The starting design is a 63-residue minibinder, and its target is a sigma factor-like helix-turn-helix DNA-binding protein from Fodinicola.

Target sequence: MRKPETEQLYADEFRVFLENRYAVLLRFGYLLTGDLAEAEELLDSVLANARRHWHFVRYAGAEVHVRKRLLTLALASWWRVLLGSRRKKYAPPRAEVTAPDDETAAMWQRLAGLPRLQRAILVLQYDENLPLPGISEIVGLPPKRITRLATEALHRLETA

Starting binder sequence: MRRFLSPEEYERLRREAIELLEDNRFDFVDLLMAYLRFRRSNDPEAYREYISAREAYFARRRR

Every structure and outcome here is computed; nothing comes from measurement.

The binder's N-terminal loop lies against target D44 and R51. Its first helix passes target Y22 and Y30, then sets F26, F28, V29 and L32 against a largely hydrophobic surface that includes target W108, L111 and Y126. Its second helix meets target D127 through N129. Each variant is built on and compared with the template, the best design so far.

## Variant 1

If F4→Y, R14→Y and E16→R are engineered into this binder, the target is predicted to find it a tighter partner. In the loop, Y4 keeps target R51 and adds A48. In the first helix, Y14 trades a salt bridge with target E40 for a hydrogen bond and packs against target L26, so tyrosine may suit this mixed polar and greasy patch. Position 16 has no lasting contact before or after. The three substitutions share the credit and carry forward.

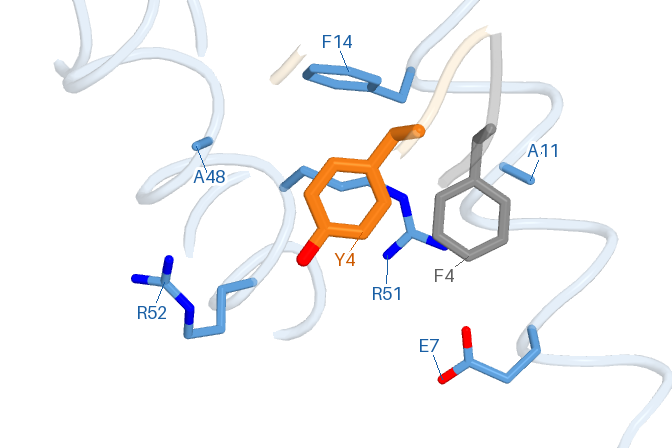
Binder F4→Y near target A48 and R51, with the old side chain gray, the new one orange and target residues blue. Each close-up shows one of several predicted models, with close polar atoms joined by dashes; only those that persist from model to model count as bonds in the text.

## Variant 2

With E9→Y, F28→K and L32→Q, predicted affinity decreases sharply. No reliable bound arrangement emerges. In the template, E9 pairs with target R15, F28 fills a pocket lined by target L31, L111, L122, V123 and Y126, and L32 lies alongside. Burying charged or polar groups there is probably costly.

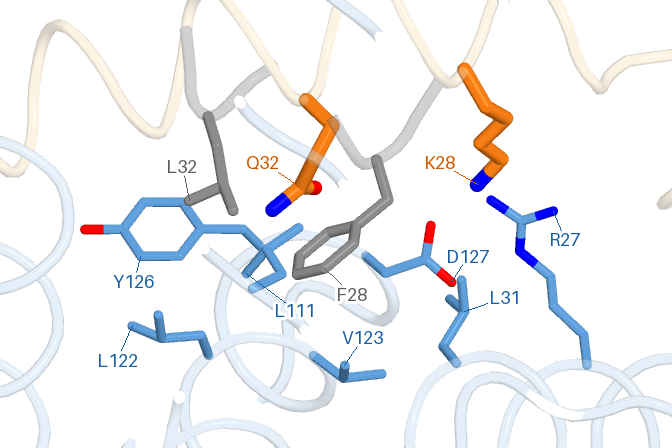
Binder F28→K and L32→Q, overlaid on the template's pose, near target L31, L111 and Y126.

## Variant 3

In our computational screen, A17→K with F28→Y is predicted to weaken binding greatly. Small A17 rests against target Y22 and A23, whereas lysine reaches to L26 and E40. Binder Y28 loses target L111 and L122, suggesting that its hydroxyl fits the hydrophobic pocket poorly. Either substitution could be responsible.

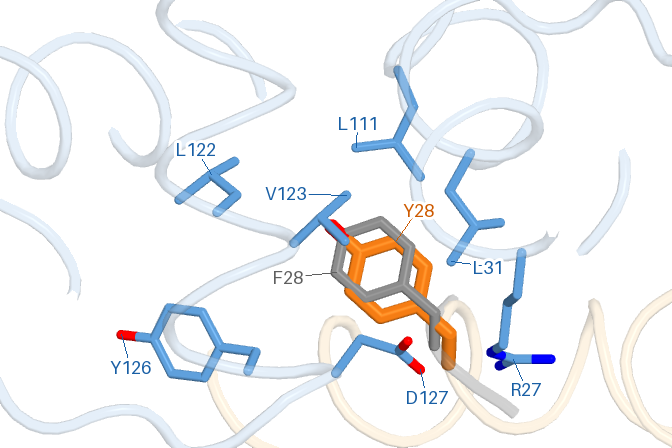
Binder F28→Y among target L31, L111, L122 and Y126.

## Variant 4

Computed ranking places L21→V with F58→N below the template. V21 keeps target Y30 and adds L26 and R27. On the second helix, however, F58 covered target D127, E128 and N129, while asparagine only grazes N129. Losing that aromatic cover may outweigh valine's new contacts.

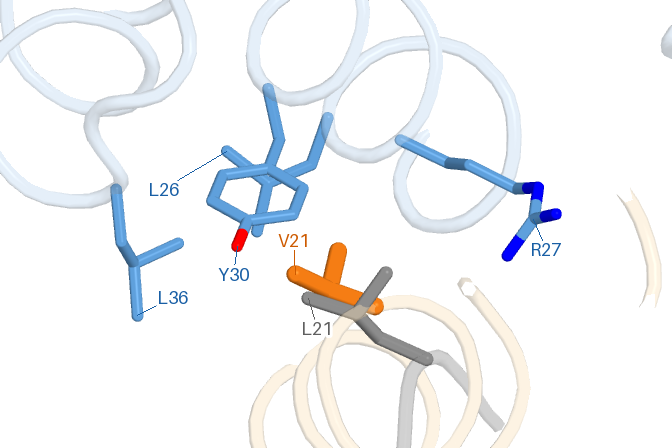
Binder L21→V beside target L26, R27 and Y30.

## Variant 5

The variant with M1→V and F26→V seems, as modelled, to bind far less strongly than the template. V1 retains target Y22 and L47 but gives up F14, D44 and A48. Binder F26 spanned the target's V97–P100 loop, T104 and W108; valine reaches only P100. Both replacements look too short for these broad surfaces.

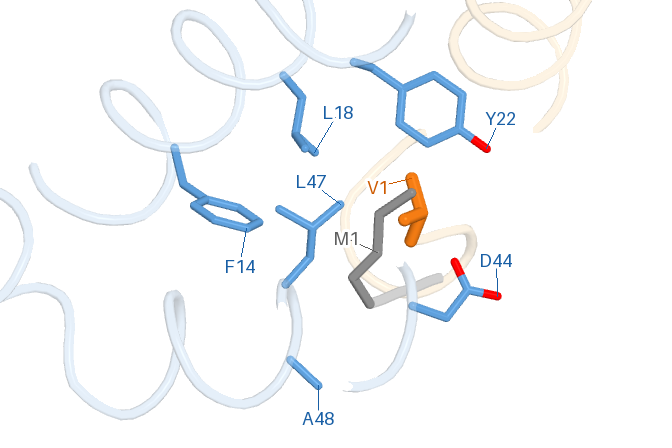
Binder M1→V near target F14, Y22, D44 and L47.

## Variant 6

If E9→S, L21→V and R61→A are introduced, the target is expected to find the binder a looser partner. V21 again broadens its contacts, but S9 loses the salt bridge to target R15, and A61 loses those to target D127 and E128. Missing charge pairs are a plausible cause, though valine may contribute.

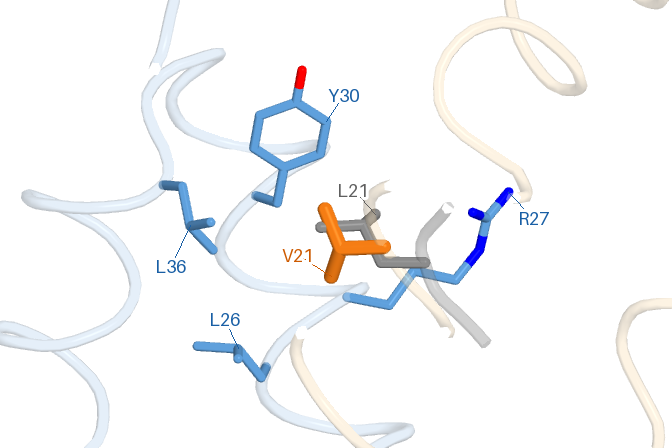
Binder L21→V with target L26, R27, Y30 and L36.

## Variant 7

With F28→L and Y35→M, computed affinity decreases. L28 still touches target L31, Y126 and D127, but no longer L111, L122 or V123. Farther along the first helix, M35 keeps target Y126 and loses L154. The aromatic rings appear to fill these spaces better.

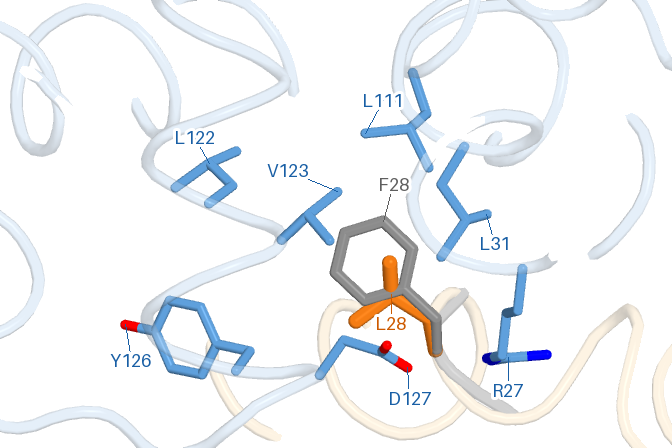
Binder F28→L among target L31, L111, V123 and Y126.

## Variant 8

Together, Y14→H, A17→I and L21→R are predicted to weaken binding greatly. H14 loses its hold on target L26 and E40, I17 adds target L26, and R21 leaves target Y30 for L36. Lost tyrosine contacts, crowding at binder position 17 and a charge in place of leucine could each matter.

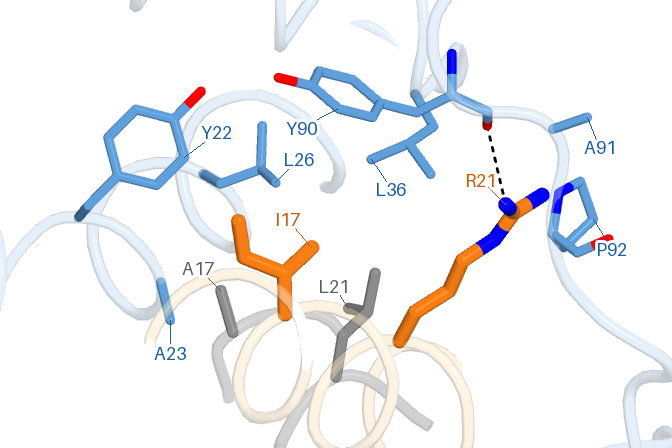
Binder L21→R and A17→I near target Y22, A23, L26 and L36.

## Variant 9

The calculation puts F28→A, R40→Q and Y57→F far below the template. The binder cannot be placed with confidence, so only the old contacts offer clues. Alanine removes the pocket-filling F28 ring, and F57 lacks the hydroxyl that presumably bonded to target R27 and D127. Binder R40 only brushed target E158, making it a less likely cause.

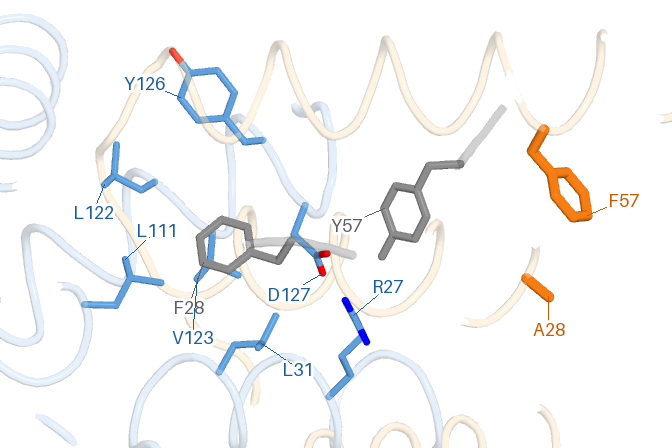
Binder F28→A and Y57→F, overlaid on the template's pose, near target R27, L111 and D127.

## Variant 10

With A17→Y and Y50→F, the modelled binder appears to hold the target much less strongly. Position 50, on the second helix, contacts target Y126 either way. Binder Y17 loses target Y22 and extends to L26 and L36. Lysine, isoleucine and tyrosine at 17 all accompany large setbacks, which suggests limited room, although none is tested alone.

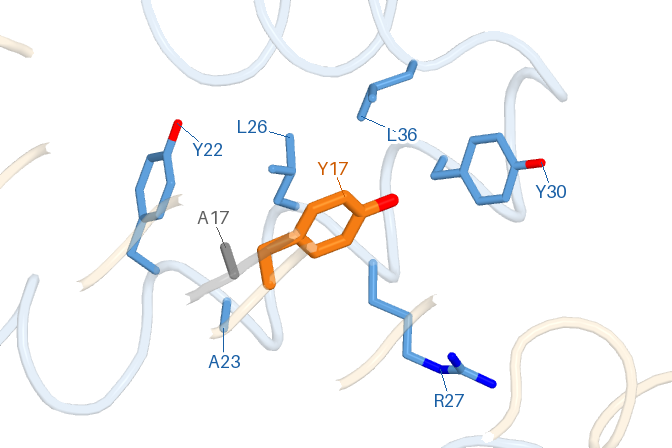
Binder A17→Y beside target Y22, A23, L26 and L36.

## Variant 11

Building in R25→T and R39→K is predicted to make the binder a looser partner. T25 stays against target Y30 and gains W108, but loses the Y30 hydrogen bond and the V97 contact. Late in the first helix, K39 keeps its charge yet loses arginine's salt bridge to target E158 and its contact with L154. Reach may matter at both sites.

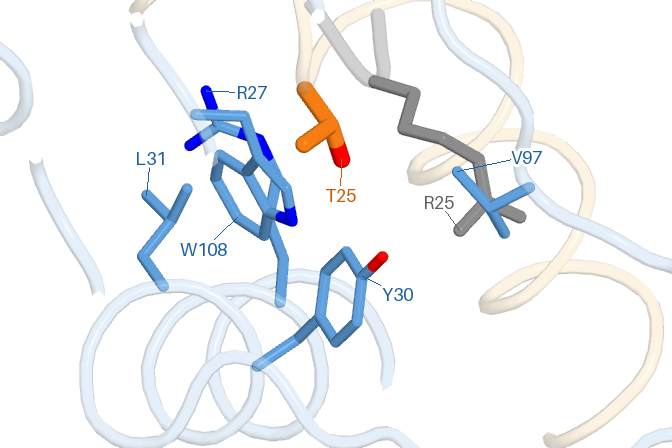
Binder R25→T near target Y30, V97 and W108.

## Variant 12

With L20→P and R39→Q, modelled affinity falls. Neutral Q39 gives up target L154 and E158. Binder L20 only skimmed target A23, but proline can distort a helix, which might explain why nearby R25 lets go of target Y30. New salt bridges elsewhere apparently do not compensate.

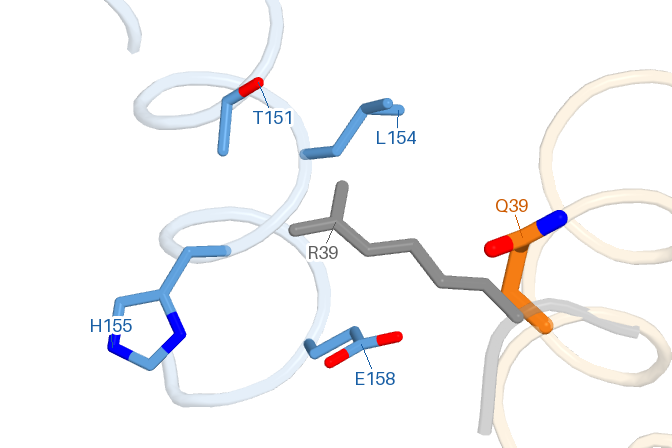
Binder R39→Q near target L154 and E158.

## Variant 13

In the screen, Y10→G with R61→K is predicted to leave binding about unchanged. Y10 had only a marginal contact with target Y22 to lose. K61 preserves the salt bridge and backbone hydrogen bond to target D127, while dropping E128. Binder M1 also loses its hydrogen bonds to target D44, so these seem dispensable. The template stays as it is.

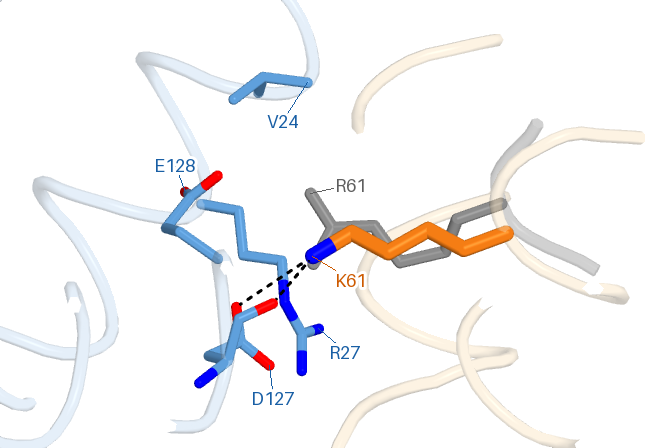
Binder R61→K beside target R27, D127 and E128.

## Variant 14

Computed ranking places R25→Y with R40→K above the template. Y25 keeps arginine's contacts with target Y30 and V97, including the Y30 hydrogen bond. It adds packing against target P92, P93 and W108, and a hydrogen bond to the backbone of target Y90. Aromatic rings pack well on prolines, and K40 has no persistent contact, so Y25 is the likelier contributor, though it is not isolated. Both substitutions carry forward.

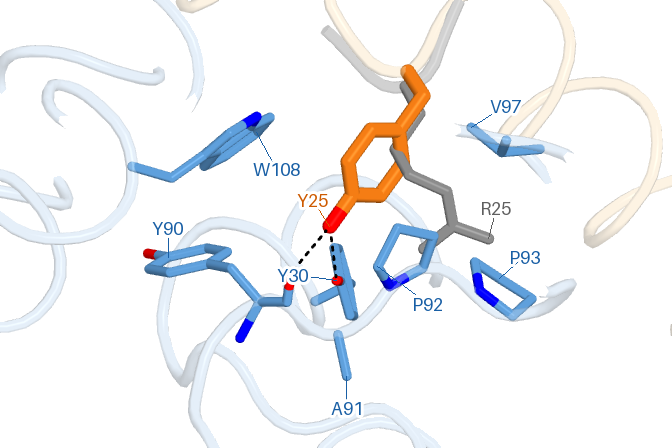
Binder R25→Y among target Y30, Y90, P92, P93 and W108.

## Variant 15

The variant with L13→N, V29→Y and L32→W seems, by prediction, to bind far less strongly than the new template. No dependable pose results. In the template, L13 lies on target L18, E19 and Y22, V29 on target M107 and W108, and L32 on target L111 and Y126. Asparagine may sacrifice hydrophobic packing, while the large rings may overfill a close fit.

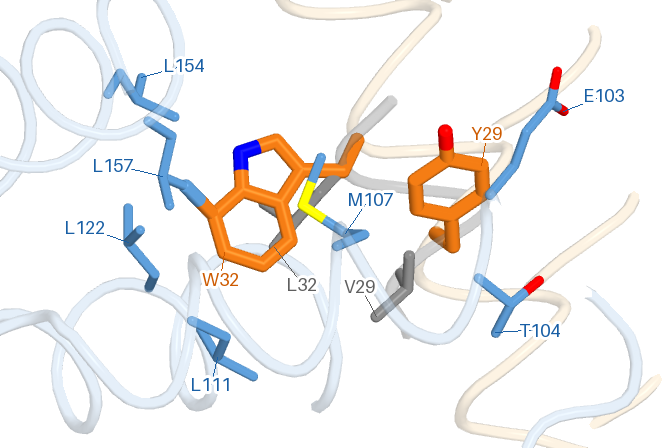
Binder L32→W and V29→Y near target T104, M107 and L111.

## Variant 16

If R2→H and L36→S are introduced, the target is expected to find the binder a much looser partner. In the loop, H2 loses the salt bridge and backbone hydrogen bond to target D44. In the first helix, S36 leaves target L154 and scarcely reaches E158. Loosening two distant parts of the interface together may explain the large effect.

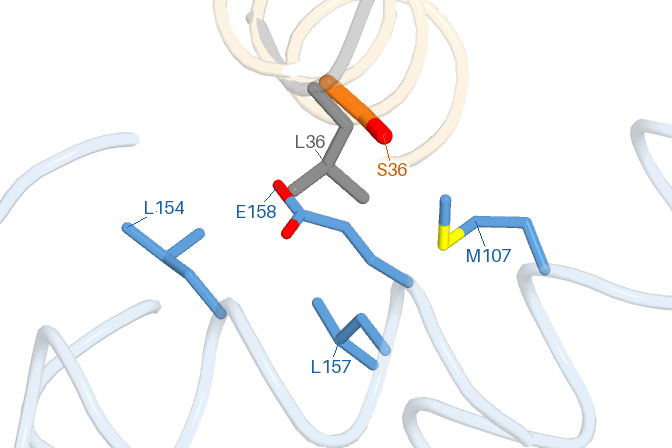
Binder L36→S near target L154, L157 and E158.

## Variant 17

With L13→T, D30→K and F58→N, predicted affinity decreases. T13 keeps target Y22 but loses L18 and E19, and N58 again gives up the packing along target D127–N129. Binder position 30 is peripheral with either charge, so reduced packing is the likelier explanation.

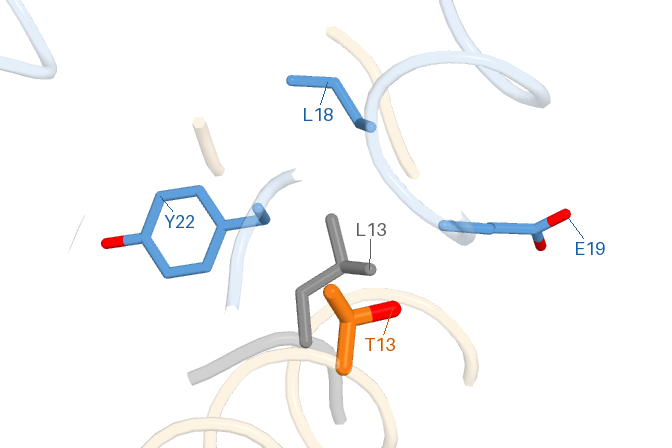
Binder L13→T beside target L18, E19 and Y22.

## The resulting design

Variant 14 is the best overall. It carries F4→Y, R14→Y, E16→R, R25→Y and R40→K, has a confidently modelled interface and is predicted to bind better than the start.

Final binder sequence: MRRYLSPEEYERLYRRAIELLEDNYFDFVDLLMAYLRFRKSNDPEAYREYISAREAYFARRRR

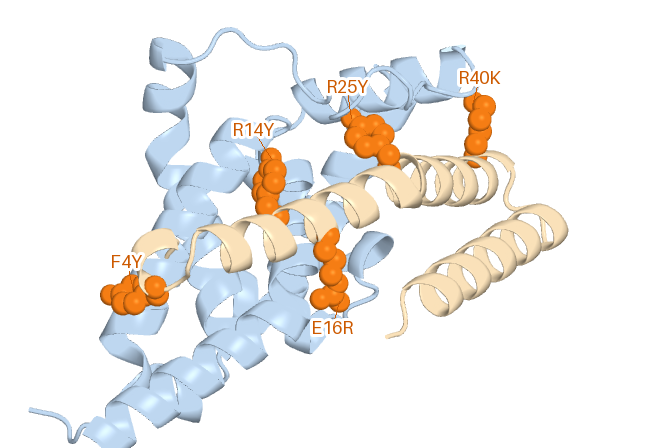
The final complex, with the target pale blue, the binder pale orange and side chains that differ from the start as orange spheres.

## What this target wants

Because substitutions always come in groups, single-position preferences are inferences. The predictions favor a hydrophobic core on the binder's first helix: phenylalanine at 28 in the pocket by target L111 and L122, another at 26 across the target's V97–P100 loop, and aliphatic side chains at 13, 21, 29, 32 and 36. They favor tyrosine at binder positions 14 and 25, where it can both pack and hydrogen-bond, and retaining the aromatics at 35, 57 and 58. Around this core, they favor complementary charges: binder R2 with target D44, binder E9 with target R15, binder R39 with target E158, and arginine or lysine at 61 with target D127.

The predictions argue against enlarging binder A17, putting large rings at 29 and 32, shrinking F26 or F28, making the core polar, or placing proline within the first helix.